# Substitutions in a minibinder against a DUF2007 domain-containing protein

The target is a DUF2007 domain-containing protein from Pseudomonadota.

Target sequence: MSLVELGRYDRNLANIIVGRLDSEGIDAIAFDGGASIADGSYLLIPVRVMVDDEDVDAAKAIVDAAQF

Starting binder sequence: MSAAARARAAAKARGMTVKEMTRRTGNFVTNATNTIINILKDGDMSDEGKRQLIKQIIIIIIDYIESLIDFIKEDEERRLQ

A model of the two together, with the target as the first chain:
């Protein structure tokens, strides 16, 4: 199993995306990486959402359907 | 086939039951509601920033509900065959 980056999102949006993927049975991990702590601004997009490489195509399809 | 339809097909292929999908829906809605409330309470975010973020979240919720409706209809059809 290897994790690949789905995308980078605001902390709140990343939380919603992870929940949306979980509702479809896709496990995702959100990494803050520490950058969001320094700024706290939504203009910095610091949260990396990671998924299993086996799920990345399905995860992208879900994110694209939501148009964000 | 739309991207949403492909995602639903992938979830169905993994064998997720209607009961499990229903339970996960409740969790998602609760989490989304709490997240929106936290955004509204954020004193450091501009009103325009809050509006844009909440709009994106609402779009995701609507997409999920549509996907859930299709998932339930497809499951019902399988049980009736």
């Amino acid at each position: 199993m290897s994790l690949v980056e789905l995308g980078r999102y605001d902390r709140n949006l990343a939380n919603i995306i992870v929940g949306r993927l979980d509702s479809e049975g896709i496990d995702a991990i959100a990494f803050d990486g520490g950058a969001s702590i320094a700024d706290g601004s939504y203009l910095l997009i610091p949260v990396r959402v990671m998924v299993d490489d086996e799920d990345v195509d399905a995860a992208k399809a879900i994110v694209d359907a939501a148009q964000f | 086939m739309s991207a949403a339809a492909r995602a639903r097909a992938a979830a169905k292929a993994r064998g997720m039951t209607v009961k499990e999908m229903t339970r996960r829906t409740g969790n998602f809605v609760t989490n989304a509601t709490n997240t929106i409330i936290n955004i509204l309470k954020d004193g450091d975010m501009s009103d325009e920033g809050k509006r844009q973020l909440i709009k994106q979240i609402i779009i995701i919720i609507i997409d999920y509900i549509e996907s859930l409706i299709d998932f339930i209809k497809e499951d019902e059809e399988r049980r009736l065959q």

All structures and effects described here are computed predictions, not experimental measurements.

(1) The I39N variant's predicted engagement with the target fades sharply relative to the starting design. Binder I39, in helix 2, rests against target N12, whereas the asparagine variant cannot be placed reliably on the target. The position appears to need a nonpolar side chain even though its partner is polar. The starting design remains the running best.

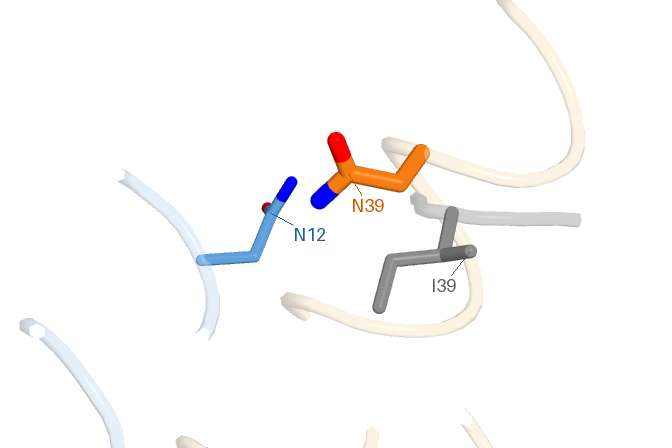
I39N beside target N12, overlaid on the earlier design's pose, with the old side chain in gray, the new one in orange and the target in blue. Here and below, any dashes link polar atoms that lie close in one sampled model; a bond that most other predictions lack is treated as absent in the text.

(2) The complex formed by the target and the binder bearing F28D+I57R is predicted to be far looser than with the running best. Binder F28 in helix 2 covers target I16, G19 and R20, and binder I57 in helix 3 also meets I16. No dependable binding arrangement emerges for the variant, which is dropped. Burying charges beside I16 is probably costly, but the two effects cannot be separated here.

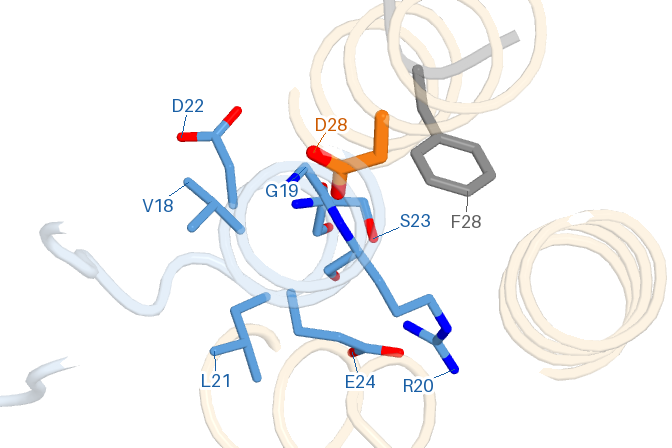
F28D, overlaid on the earlier design's pose, with target residues V18 through E24.

(3) In the model, K12P+G49Y in the binder strengthens binding to the target. Binder G49 in helix 3 has no lasting contact, while Y49 hydrogen-bonds to target D10 and lies against D10, Y42 and L43. Position 12 in helix 1 has no persistent partner before or after. Elsewhere, binder R8 gains a salt bridge to target E24, and binder F28 loses contact with target I16. The tyrosine is the more visible explanation, though an indirect effect of proline is possible. Both substitutions are carried forward.

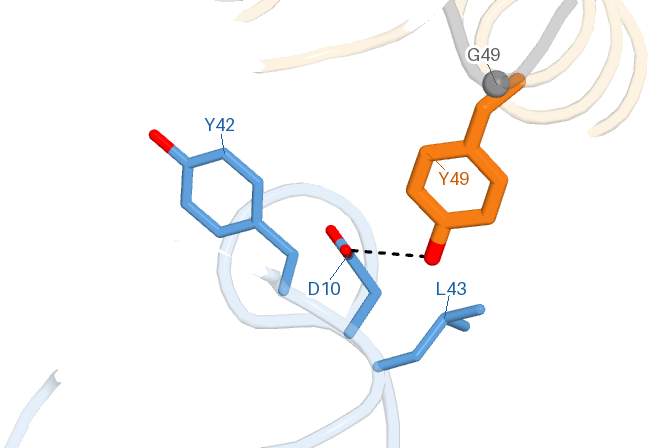
G49Y with target D10, Y42 and L43.

(4) With A32G+I59M, predicted binding goes down. Binder position 32 in helix 2 only grazes target I16 as either residue. In helix 3, M59 trades the isoleucine's packing against target A66 for glancing contact with A66 and Q67. Looser packing or the low helix propensity of glycine could account for the decline, and neither substitution is kept.

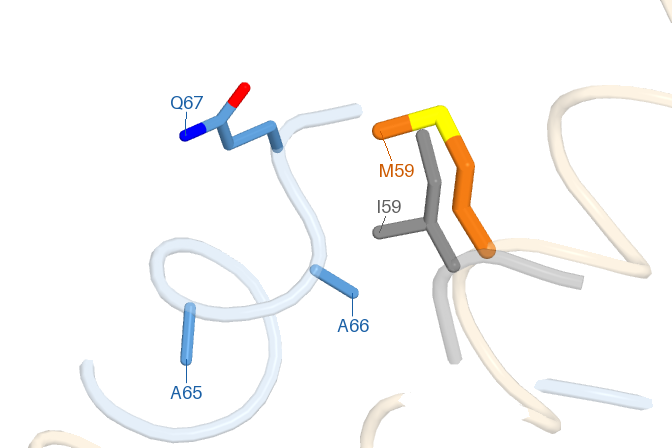
I59M with target A65, A66 and Q67.

(5) Y49A+L53M, within helix 3 of the binder, is predicted to disfavor binding. Alanine gives up the tyrosine's hydrogen bond to target D10 and its packing with D10, Y42 and L43. Binder M53 keeps the leucine's contact with target D10 and adds N12. Either the missing ring or the more flexible methionine may be responsible, and the running best is unchanged.

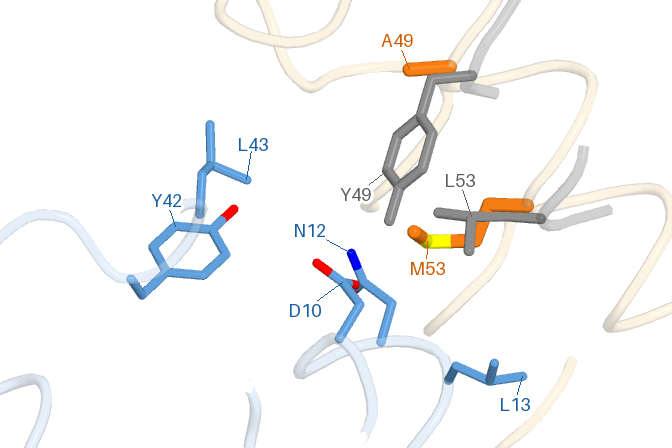
Y49A+L53M with target D10, N12, L13, Y42 and L43.

(6) A32L is computed to be unfavorable for binding. Leucine turns the alanine's marginal contact with target I16 into full packing, so the contacts do not explain the result. One possibility is that a larger side chain fits awkwardly among the binder residues already gathered around I16. A32 is retained.

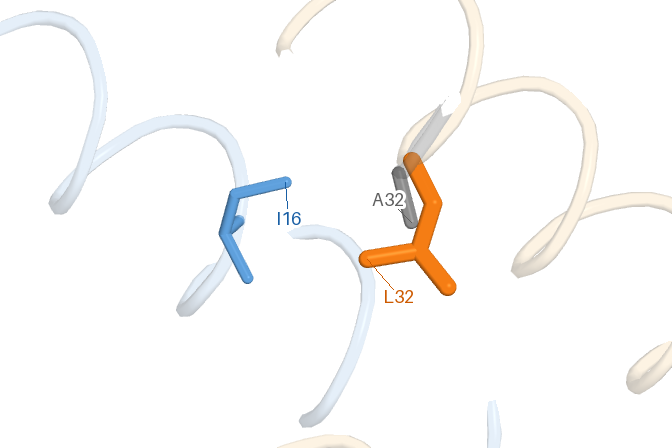
A32L with target I16.

(7) The I59K variant's engagement with the target is predicted to intensify. The side chain moves from target A66 to F68, while binder D63 picks up A66 and binder F28 regains target I16. Lysine may suit this spot because its hydrocarbon stem can lie along an aromatic ring while its charged tip stays in water. I59K joins the running best.

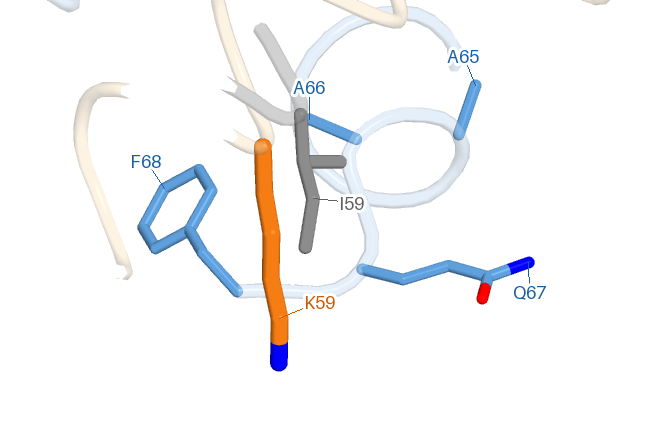
I59K with target A65, A66, Q67 and F68.

(8) The complex with the binder bearing Y64A is expected to be tighter than with the running best. Binder Y64 in helix 3 contacts target R20 and S23, and alanine keeps only R20. Binder R24 gains a salt bridge and a backbone hydrogen bond with target D22, although binder N31 and T35 lose their hydrogen bonds to target N15. Removing the bulky ring plausibly lets the helices settle more comfortably. Y64A is carried forward.

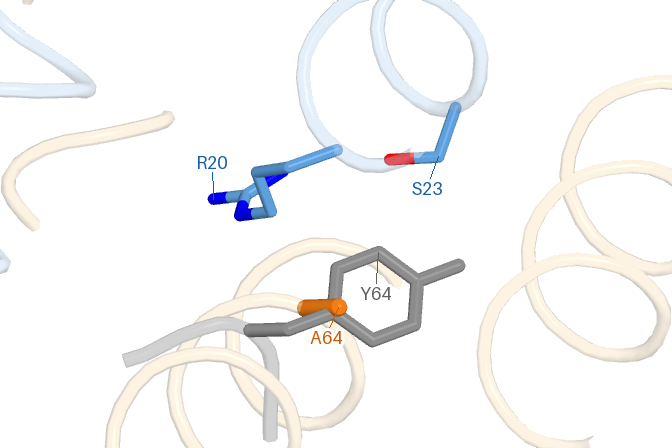
Y64A with target R20 and S23.

(9) On its own, F28D in the binder greatly weakens predicted binding. The phenylalanine spans target I16, G19 and R20, and with aspartate the model finds no convincing complex. Glycine leaves an open patch on the target helix that a flat ring can cover, and a short carboxylate is presumably a poor replacement, even near the positive R20. F28 stays.

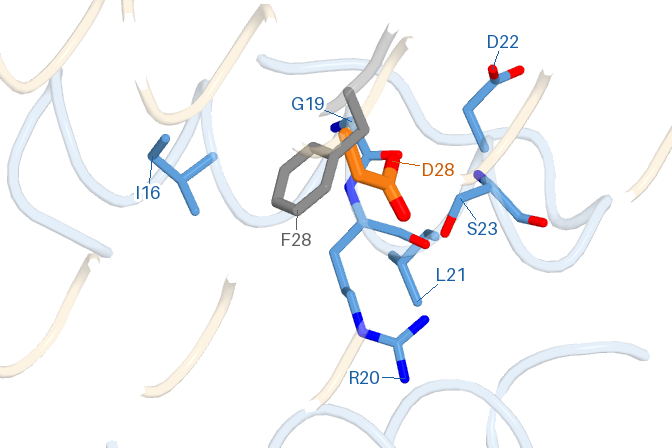
F28D, overlaid on the earlier design's pose, with target I16 and G19 through S23.

(10) With R8H+I60F, predicted binding goes up. Binder I60 in helix 3 contacts target I16, R20, A66 and F68. Phenylalanine lets go of F68 but keeps the others and reaches target L13, I17 and V63. In helix 1, H8 merely brushes target E24, where arginine forms a salt bridge. Better filling of this largely hydrophobic pocket probably outweighs the lost charge pair, though neither substitution is tested alone. Both enter the running best.

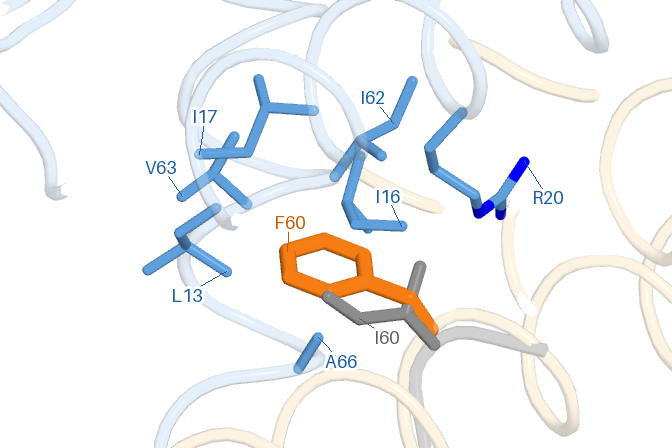
I60F with target L13, I16, I17, R20, I62, V63 and A66.

(11) Y49E, within the binding region of the binder, has a roughly neutral influence on predicted binding. The tyrosine's hydrogen bond to target D10 disappears, and glutamate finds no stable partner. That bond seems to contribute little in this background, which cautions against crediting position 49 alone for variants 3 and 5. The running best keeps Y49.

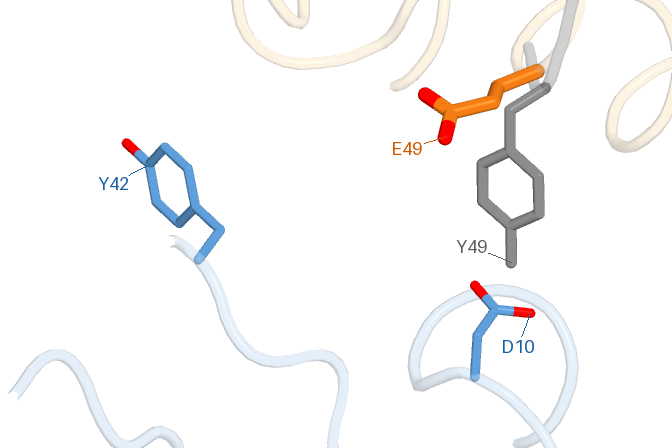
Y49E with target D10 and Y42.

(12) K55Y+A64L is predicted to be unfavorable for binding. Binder K55 in helix 3 lies against target F68, a contact that tyrosine does not maintain. Binder L64 touches target S23 as well as R20, much as Y64 does in earlier designs. Renewed bulk at 64 is a cause consistent with variant 8, but the lost F68 contact may also matter. The pair is set aside.

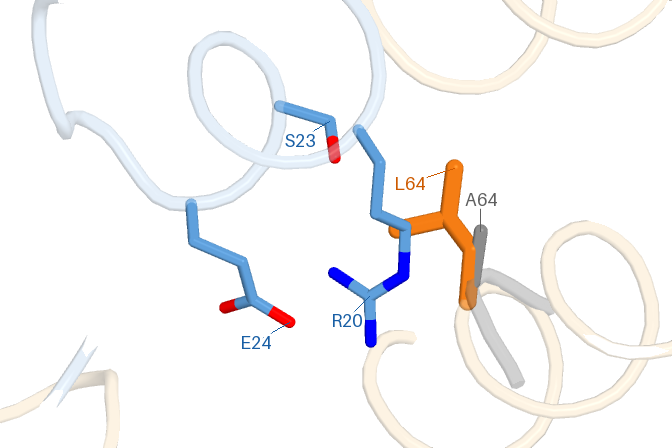
A64L with target R20, S23 and E24.

(13) The F60I+D63W variant's modelled engagement with the target falls steeply. Isoleucine at binder position 60 loses the ring's reach to target L13, I17 and V63. Binder D63 in helix 3 only skims target R20, A65 and A66, whereas tryptophan presses on these and on I62. The added surface apparently cannot make up for a less well filled pocket, and the indole may itself be a burden. Neither substitution is kept.

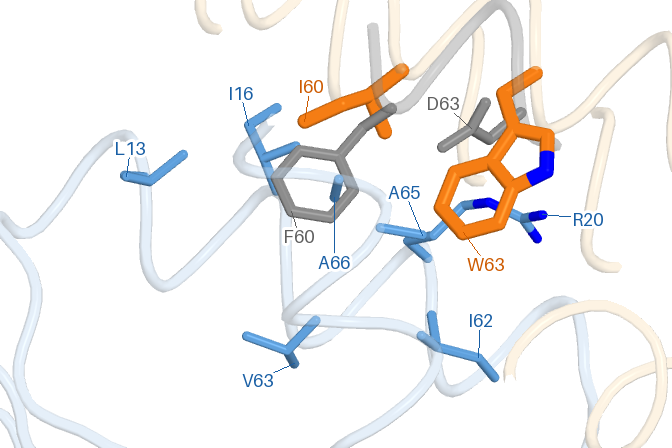
F60I+D63W with target L13, I16, R20, I62, V63, A65 and A66.

(14) The complex with the binder bearing Q56I+I57A is predicted to be about as tight as with the running best. In helix 3, position 56 switches from target L13 to F68, and A57 retains only a trace of the packing against target I16. Binder T35 gains a hydrogen bond to target N15, and binder K59 gains one to the backbone of target A65. Gains and losses may cancel, and the running best stands.

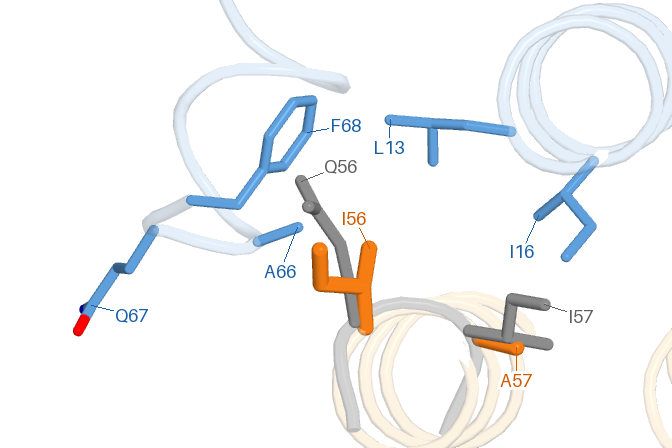
Q56I+I57A with target L13, I16, A66, Q67 and F68.

(15) In the model, K59L+A64W in the binder severely weakens binding. Binder K59 and A64 sit against target A66 and R20, respectively, but the variant's placement is too uncertain to assign new contacts. The substitutions restore a purely aliphatic residue at 59 and a large ring at 64, running counter to variants 7 and 8, so both may contribute. They are not adopted.

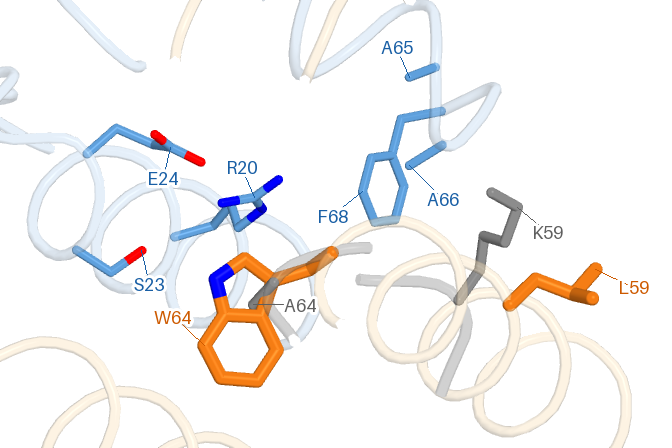
K59L+A64W with target R20, S23, E24, A65, A66 and F68.

(16) With Y49N+D63W, predicted binding drops by a wide margin. Binder N49 lacks the hydrogen bond to target D10, and binder W63 leans on target A65 in place of the aspartate's light contacts with R20, A65 and A66. Because Y49E loses the same bond at little cost, suspicion falls on the tryptophan, which adds bulk and removes a negative charge near R20. The variant is discarded.

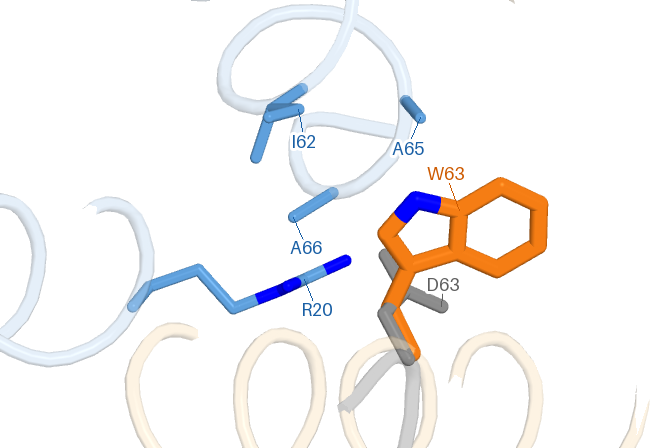
D63W with target R20, I62, A65 and A66.

(17) M21R+F28N, within helix 2 of the binder, is expected to strongly disfavor binding. Binder M21 hardly reaches target S23 and E24, while arginine packs against both, hydrogen-bonds to the S23 backbone and forms a salt bridge with E24. Binder N28 keeps target G19 and R20 but loses I16. Given variant 9, the missing ring is the likelier cause, and the new polar contacts do not rescue it. The running best is unchanged.

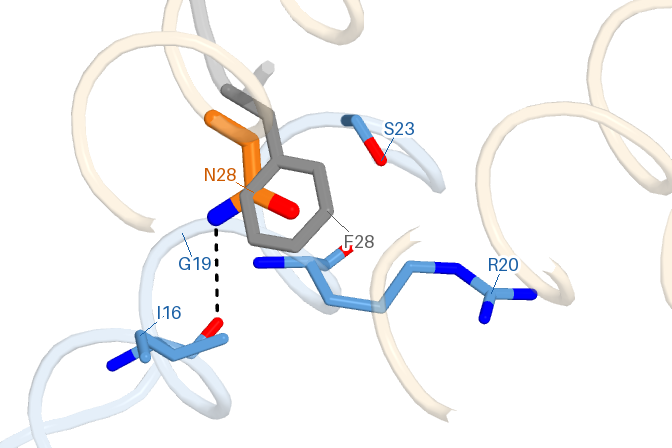
F28N with target I16, G19, R20 and S23.

(18) A7I+F28D is computed to be highly unfavorable for binding. Binder A7 in helix 1 lies just within reach of target I62, and binder F28 covers target I16, G19 and R20. The variant yields no trustworthy complex and is not kept. F28D alone suffices for such a loss, so little can be concluded about A7I.

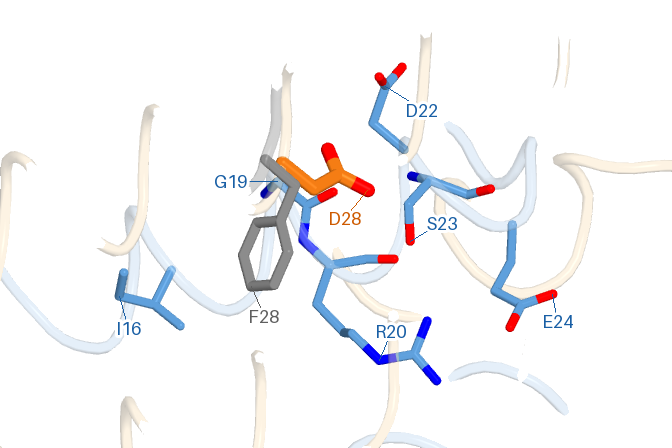
F28D, overlaid on the earlier design's pose, with target I16, G19, R20, D22, S23 and E24.

The best design overall is variant 10, which carries R8H+K12P+G49Y+I59K+I60F+Y64A. It is predicted to bind far better than the starting design, and its interface is modelled with confidence.

Final binder sequence: MSAAARAHAAAPARGMTVKEMTRRTGNFVTNATNTIINILKDGDMSDEYKRQLIKQIIKFIIDAIESLIDFIKEDEERRLQ

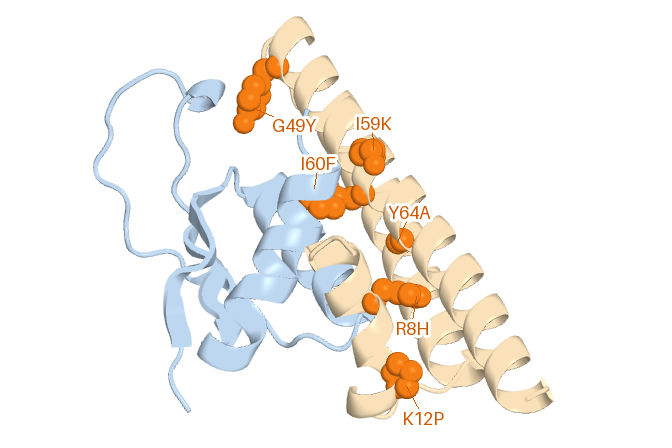
The final complex, with the target in pale blue, the binder in pale orange and the side chains that differ from the start as orange spheres.

The predictions favor a binder that sets two aromatic rings against the target helix bearing I16 and R20. Binder F28 covers target I16, G19 and R20, while binder F60 fills the pocket lined by target L13, I16, I17, R20, V63 and A66. The evidence for F28 is direct, whereas that for F60 comes from paired substitutions. Around these rings, the favored binder has a nonpolar isoleucine at 39 against target N12, small alanines at 32 and 64, and lysine at 59 near the target's C-terminal end. Binder R14 and R24 form salt bridges with target D55 and D22, respectively, though neither is varied. Position 49 tolerates glutamate, and positions 56 and 57 tolerate isoleucine and alanine together.

The predictions argue against short polar or charged side chains at binder positions 28 and 39, added bulk at 32 and 64, and probably tryptophan at 63. Extra contacts are not in themselves a gain: at both 32 and 64, alanine touches less of the target than the larger residues modelled there, yet gives better predicted binding.